# Tuning a minibinder along the helical face of a DUF4398 protein

The target was a DUF4398 domain-containing protein from Gammaproteobacteria. All structures and effects described here are a model's predictions, plausible but not verified by measurement.

Target sequence: MKPHLSLTRTLTTLTLATLLAACAGPGPKPNSELQSAESAIKQAEAADARRFEPVLLNEAKNKVADARGLMDKERYKEARRLLEQAEVDAQLAGARSETEKAQQAVAEINSNIENLRKQINSNQQ

Starting binder: MSIKEKQKEIEKSRKQTEALIKAAKKILEYAKKGPSPEELKKYVEDILDDFDPELKDSVLSKIDS

Computed backbone of the complex, before any changes:
């Protein structure tokens, strides 16, 4: 009386496993990764990376554009990988741009000293 | 270059920026004390010794008596 139920459970288990594999979705949308990459690009621009690191900044922007295209195709895992790369590219562009600005500030320090001394003398008169 | 390699470069760049800013602040703070040009040149030489020689020479050449 039970071999009928055993065969039914075996068929149901195999069918369910097949359906689970067939119903596997594209995974989660990388919205937080997109937001992080875009924020890093804005920060790099604020650090003057358009001037100091234009190639690396443009690589970051291109990866975001490519990732958005992948997101439109529901290829979220590939998009997330590009967005993580874009964020790091932008962060590097920003960090190098800040270093270049700091180097320029040191190179120009004599002008800052001269202006400070003039301001002190003017205020004492 | 891998993500990990870029993250190392980011950290290296940030440490270099911090060191440059600290050096600039030290030099300006010393300059406010009114040292002679020779005293200022010696202080700048010591502070910038760990940086690019071209940066140090650029600053030192512009310090006039």
């Amino acid at each position: 009386m039970k071999p009928h139920l055993s065969l039914t459970r075996t068929l149901t288990t195999l069918t369910l496993a097949t359906l689970l594999a067939a119903c596997a979705g594209p995974g989660p949308k990388p919205n937080s990764e997109l937001q992080s990459a875009e924020s890093a690009i804005k920060q790099a621009e604020a650090a003057d990376a358009r001037r100091f690191e234009p190639v690396l900044l443009n690589e970051a922007k291109n990866k975001v554009a490519d990732a958005r295209g992948l997101m439109d195709k529901e290829r979220y895992k590939e998009a997330r990988r590009l967005l993580e790369q874009a964020e790091v590219d932008a962060q590097l562009a920003g960090a190098r741009s800040e270093t270049e600005k700091a180097q320029q500030a040191v190179a120009e320090i004599n002008s800052n000293i001269e202006n400070l001394r003039k301001q002190i003398n003017s205020n004492q008169q | 270059m891998s993500i990990k390699e870029k993250q190392k470069e980011i950290e290296k760049s940030r440490k270099q920026t911090e060191a440059l800013i600290k050096a600039a602040k030290k030099i300006l703070e010393y300059a406010k004390k009114g040292p002679s040009p020779e005293e200022l040149k010696k202080y700048v030489e010591d502070i910038l010794d760990d940086f690019d020689p071209e940066l140090k020479d650029s600053v030192l050449s512009k310090i006039d008596s």

The 65-residue binder laid its three helices against a long helical stretch of the target. Below, residues numbered 84 and above belong to the target, as does K63; all others are the binder's.

Helix 1 ran along this stretch, with I3, K6 and I10 covering Q85 to L92, S13 and T17 hydrogen-bonding to T99, L20 resting on A102, Q103 and V106, and I27 and L28 on I109. L48 of helix 2 and L55 and V59 of helix 3 gathered around V106. Each mutant was made from the best design so far, called the template, and compared with it.

## The two ends of helix 1

The first mutant was I21V/A31V/K32R/L55I. I21 had grazed A102, A31 had touched I113, K32 had lain on L116, and L55 had met V106 and A107. Predicted affinity declined from the template's. V31 moved to N112, R32 found no steady partner and I55 kept only V106, so thinner hydrophobic coverage may have been the cause.

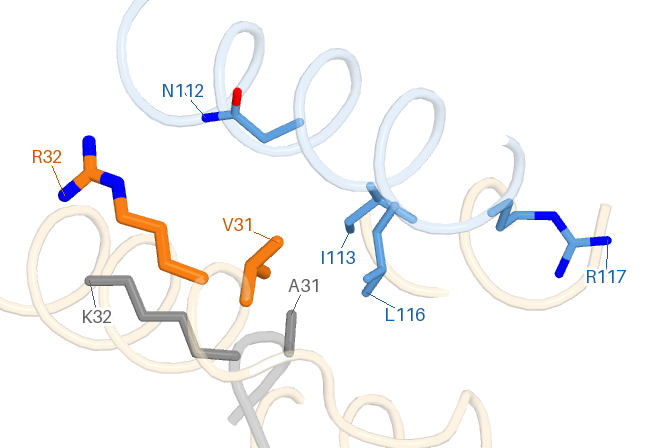
A31V and K32R near target N112, I113, L116 and R117, with old side chains gray, new ones orange and target residues blue. These views use one predicted model apiece and draw its polar contacts as dashes; the description keeps to bonds found in a majority of the models.

K6L/L28T/P35Q/L55V altered K6, which packed on V88 and L92 and formed a salt bridge with D89 despite the nearby positive charge of target K63. L28 had contacted I109, P35 had brushed R117, and L55 had met V106 and A107. Modelled affinity was far lower. L6 retained only V88, T28 hardly reached I109, and V55 shifted to Q103. A new backbone hydrogen bond from Q35 to R117 apparently could not repay the lost salt bridge and packing.

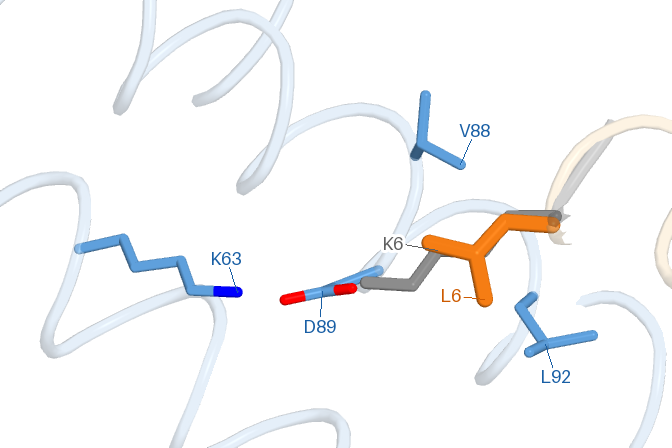
K6L beside target K63, V88, D89 and L92.

I3K put a charge where isoleucine had rested on Q85. It was predicted to be neutral for binding. K3 packed on V88 instead, perhaps offsetting two hydrogen bonds lost at S13.

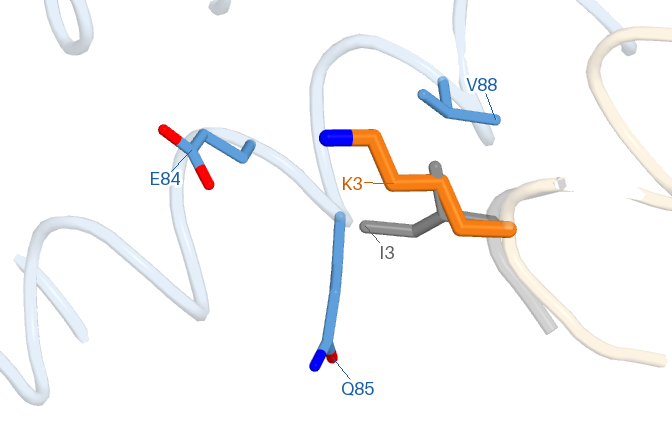
I3K beside target E84, Q85 and V88.

## Along the stretch from T99 to I109

Q16E changed a glutamine lying against T99. In predicted binding, it left the binder on par with the template. E16 kept that contact and added a hydrogen bond to Q103, probably worth little where water competes for the same groups.

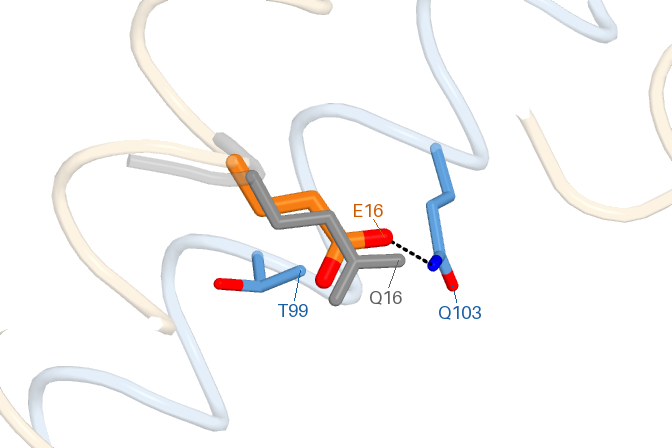
Q16E beside target T99 and Q103.

I27E replaced an isoleucine packed on I109. The binder bearing it greatly underperformed the template in the model. E27 still lay against I109, but K32, L48 and L55 each lost a contact. A carboxylate pressed onto a hydrocarbon side chain gives up water without gaining a partner, which likely unsettled the wider interface.

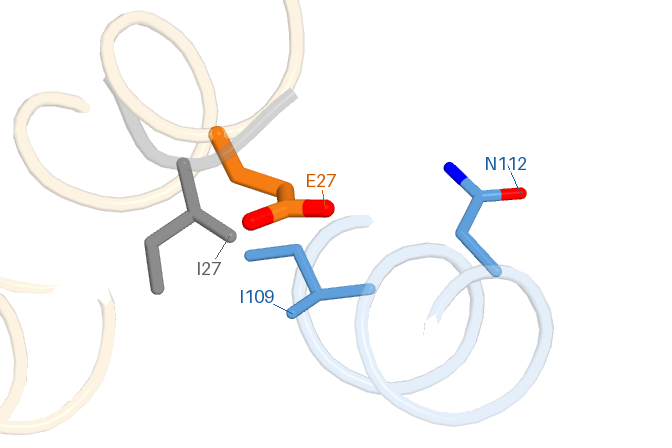
I27E near target I109 and N112, with the old binder laid onto the new pose.

In Q16K/I21V/L40Q/K62S, the original residues had touched T99, A102, I113 and N110 respectively, the middle two only faintly. This sequence was computed to bind about as tightly as the template. The first three contacts persisted, and S62 hydrogen-bonded to N110. Position 16 thus seemed indifferent to charge.

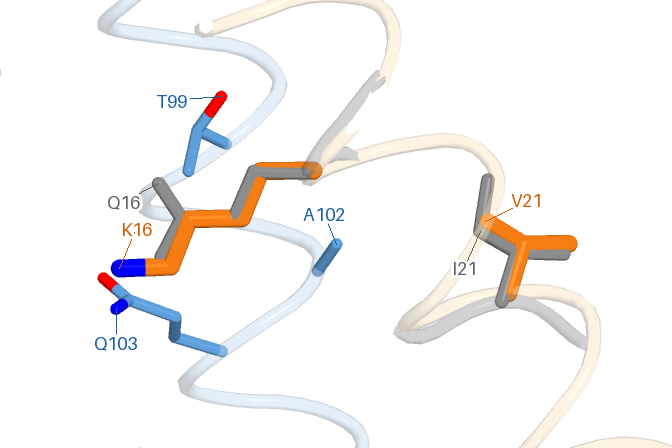
Q16K and I21V near target T99, A102 and Q103.

L20T/I27F/P35D/V59T changed L20 on A102, Q103 and V106, I27 on I109, P35 near R117, and V59, which spanned V106 to N110. The affinity prediction showed a steep decline. The pose shifted: T20 lost Q103, T59 only skimmed V106 and D35 had no steady contact, although F27 reached both I109 and I113. Two polar threonines in the hydrophobic center were plausible culprits, though neither was tested alone.

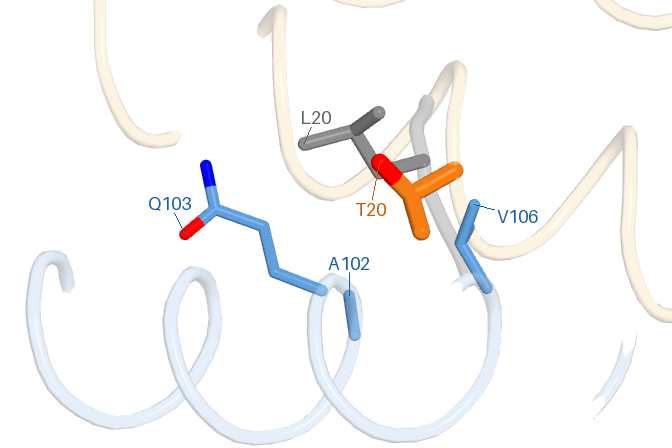
L20T near target A102, Q103 and V106, with the old binder laid onto the new pose.

Q7F/L20Y/P35L/I63V again replaced L20, along with residues that grazed V88, R117 and N110 respectively. Its affinity appeared far lower in the model. F7 gained V88, Y20 added T99 and L35 reached L116, but V63 lost touch, and K32, L48 and L55 each shed a contact. Bulkier side chains may have propped the surfaces apart.

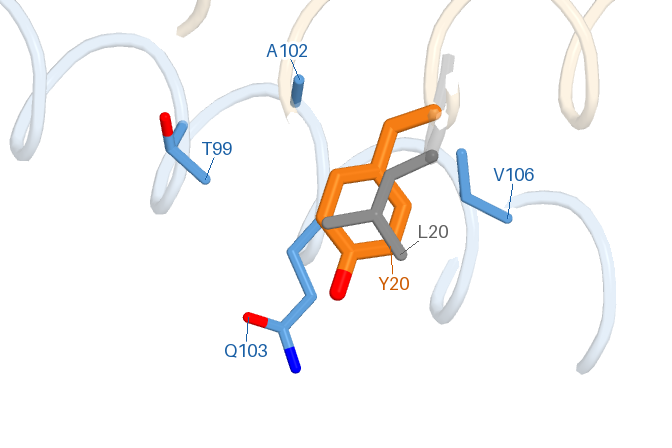
L20Y beside target T99, A102, Q103 and V106.

## Helix 2 and the rim of the interface

V44A shortened a helix 2 residue that had no steady target contact. It was predicted to be favorable for binding and became the template. A44 itself only brushed N110 and I113, but P37 now packed on I120 and E38 formed a salt bridge with R117, while Q16, A31 and K32 lost contacts. The smaller side chain probably let helix 2 settle closer, showing how a residue can matter without touching the target.

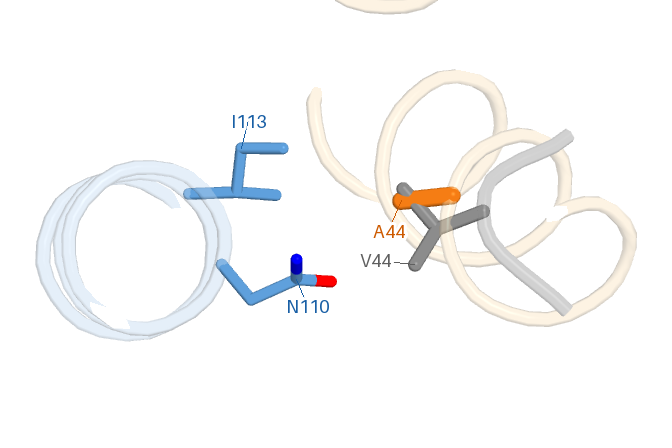
V44A near target N110 and I113, with the old binder laid onto the new pose.

Q7K changed a glutamine that just reached V88. Its predicted binding was on par with the new template's. K7 packed on V88 while E38 lost a hydrogen bond to N121, possibly an even trade.

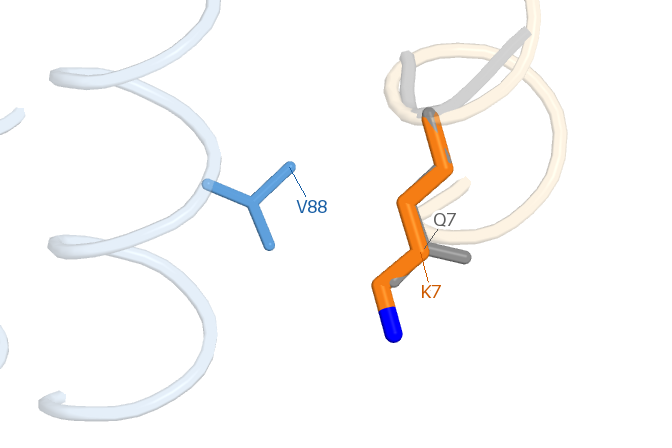
Q7K beside target V88.

Next came P37V/L48I/S58A/I63S. P37 had lain on L116, R117 and I120, L48 had skimmed V106 and N110, S58 had hydrogen-bonded to Q103, and I63 had packed on A107 and N110. This binder outperformed the template in the model and replaced it. V37 kept proline's partners, I48 packed on V106 and N110, and K41 gained I113. A58 gave up its hydrogen bond, but S63 made new ones to N110 and the A107 backbone. Closer packing and better polar pairing may both have helped, with no single mutation isolated.

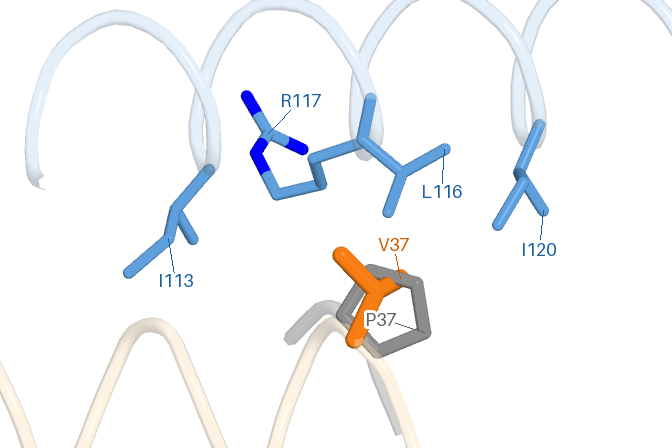
P37V beside target I113, L116, R117 and I120.

I3E revisited an isoleucine that now touched E84 and Q85. The sequence was expected to bind with essentially unchanged tightness. Like lysine earlier, E3 moved to V88 and S13 lost two hydrogen bonds, suggesting that this end of the helix accepts either charge.

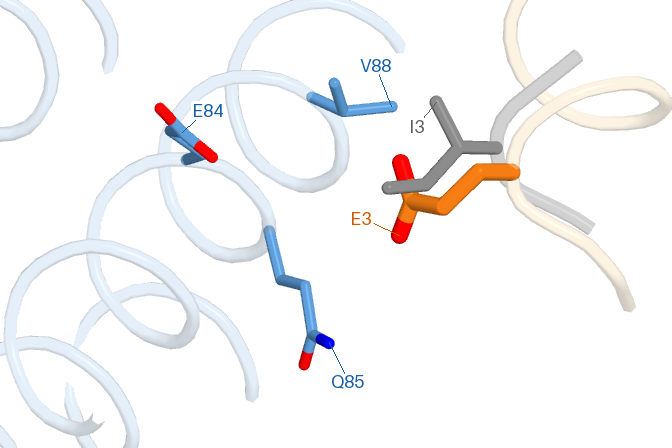
I3E beside target E84, Q85 and V88.

I27V trimmed the side chain resting on I109. Predicted affinity showed no real departure from the template's. V27 made only light contact with I109 and I113. Set beside I27E, this implied that staying nonpolar mattered more than keeping isoleucine's full length.

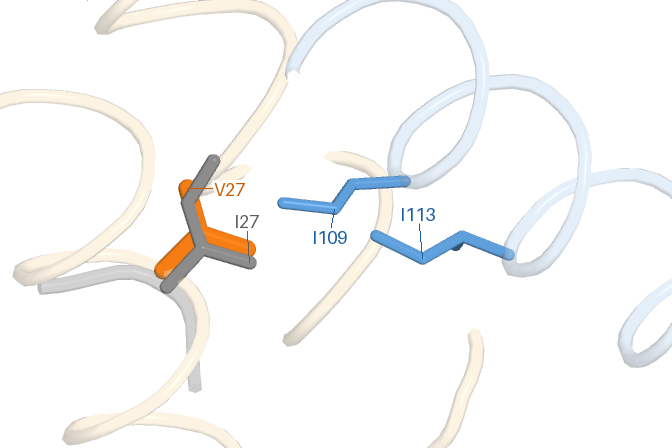
I27V beside target I109 and I113.

In E9K/R14E/L40H/I48M, E9 had grazed L92 and R96, R14 had grazed A95, L40 had packed on I113, and I48 on V106 and N110. Computed affinity was far lower. H40 kept I113 and added E114 and a hydrogen bond to N110, but K9 sat near the like-charged R96, M48 scarcely met V106, and V37 and E38 lost packing. Repulsion and a displaced helix 2 could both have contributed.

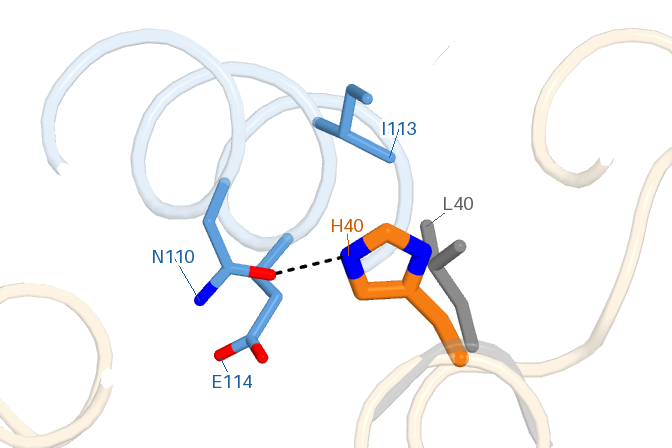
L40H near target N110, I113 and E114, with the old binder laid onto the new pose.

## Polar and nonpolar contacts across the helices

K6I/S13T/V37D/F51K replaced K6 with its D89 salt bridge, S13 with its hydrogen bonds to A95 and T99, V37 on L116, R117 and I120, and a loop phenylalanine without steady contacts. It was predicted to be strongly unfavorable. The model could not place this binder reliably, so no new contacts could be read. Losing the salt bridge and bringing aspartate to a largely hydrophobic patch were possible reasons.

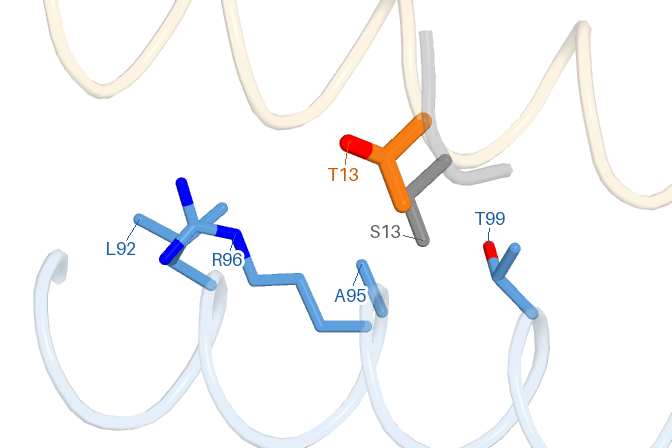
S13T with target L92, A95, R96 and T99.

I10V/L28R/V59L/L60F changed I10 on Q91 and L92, L28 on I109, V59 on Q103, V106 and A107, and L60, which brushed N110. It presumably made the binder inferior to the template in affinity. V10 and R28 kept their partners, but L59 lost A107, F60 had no steady contact, and K41 lost its salt bridge with E114. Larger residues on helix 3 may have disturbed the seating of helix 2.

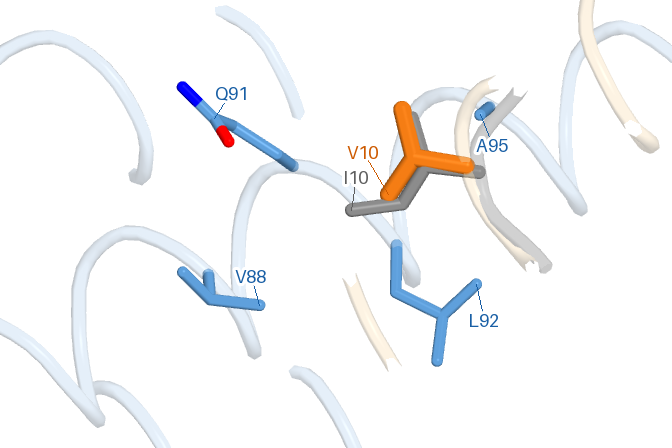
I10V beside target V88, Q91, L92 and A95.

S13N altered the serine hydrogen-bonded to T99 and the A95 backbone. The binder bearing it performed like the template in the model. N13 lost the bond to A95 but kept those to T99 and packed on R96, so its amide seemed an adequate substitute for the hydroxyl.

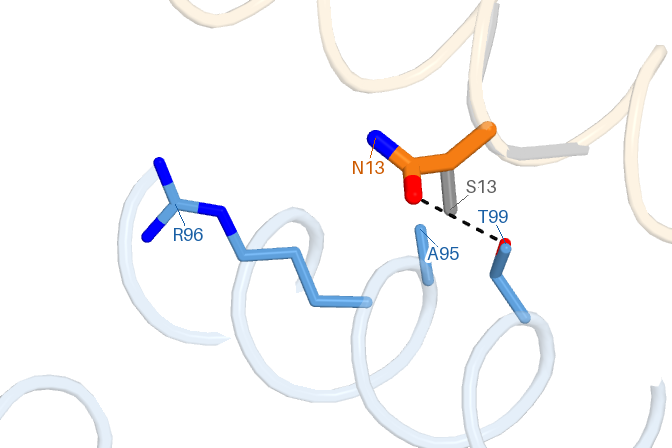
S13N beside target A95, R96 and T99.

In Q7K/E38D/L55N/S63T, Q7 had grazed V88, E38 had paired with R117, L55 had packed on Q103, and S63 had hydrogen-bonded to A107 and N110. This sequence was predicted to bind more loosely. K7 still grazed V88 and N55 hydrogen-bonded to Q103, but the shorter D38 lost the salt bridge and T63 lost steady contact. Since Q7K alone had been neutral on an earlier template, those losses were the likelier cause.

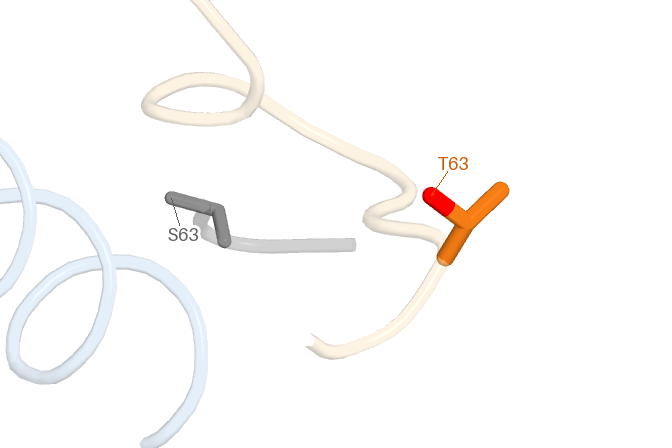
S63T, with the old binder laid onto the new pose and no target residue close enough to be drawn.

I10V/L20I/E38Y/A58M changed I10 on Q91 and L92, L20 on A102, Q103 and V106, E38 on R117, and A58 near Q103. Predicted affinity fell sharply. V10 and I20 kept their partners and M58 packed on Q103, but Y38 left R117, and I48 and L55 lost their packing. The missing salt bridge and a loosened center probably outweighed methionine's gain.

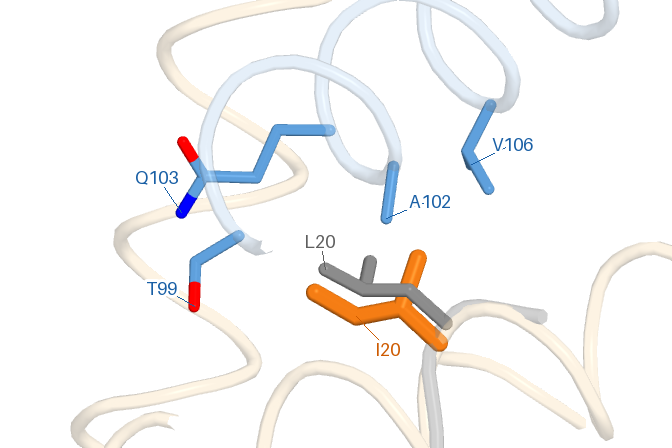
L20I beside target T99, A102, Q103 and V106.

## The whole interface

The best design carried V44A together with P37V/L48I/S58A/I63S. It was predicted to bind far better than the starting binder, with a confidently modelled interface.

Final binder: MSIKEKQKEIEKSRKQTEALIKAAKKILEYAKKGPSVEELKKYAEDIIDDFDPELKDAVLSKSDS

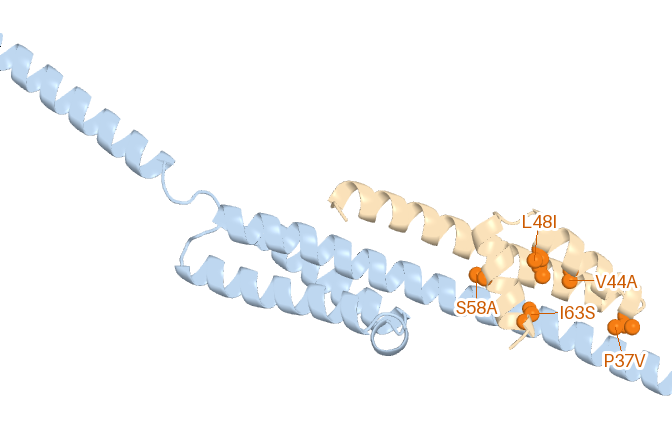
The final complex, with the target pale blue, the binder pale orange and side chains that differ from the start as orange spheres.

The predictions favored a nonpolar center, with L20, I48 and V59 around target V106, isoleucine or valine at 27 and leucine at 28 facing I109, and L40 on I113. They also favored a small residue at 44, which apparently brought helix 2 close enough for V37 to cover L116 and I120.

Around this center, the favored design paired K6 with D89, E38 with R117, K41 with E114 and K62 with E100. T17 and a serine or asparagine at 13 hydrogen-bonded to T99, and S63 to A107 and N110. Positions 3, 7 and 16 tolerated charged replacements.

The clearest thing to avoid, by these predictions, was a negative charge at 27. Mutants that replaced L20, put aspartate at 37, or broke the salt bridges of K6 or E38 also fared poorly, although each carried other mutations that could share the blame.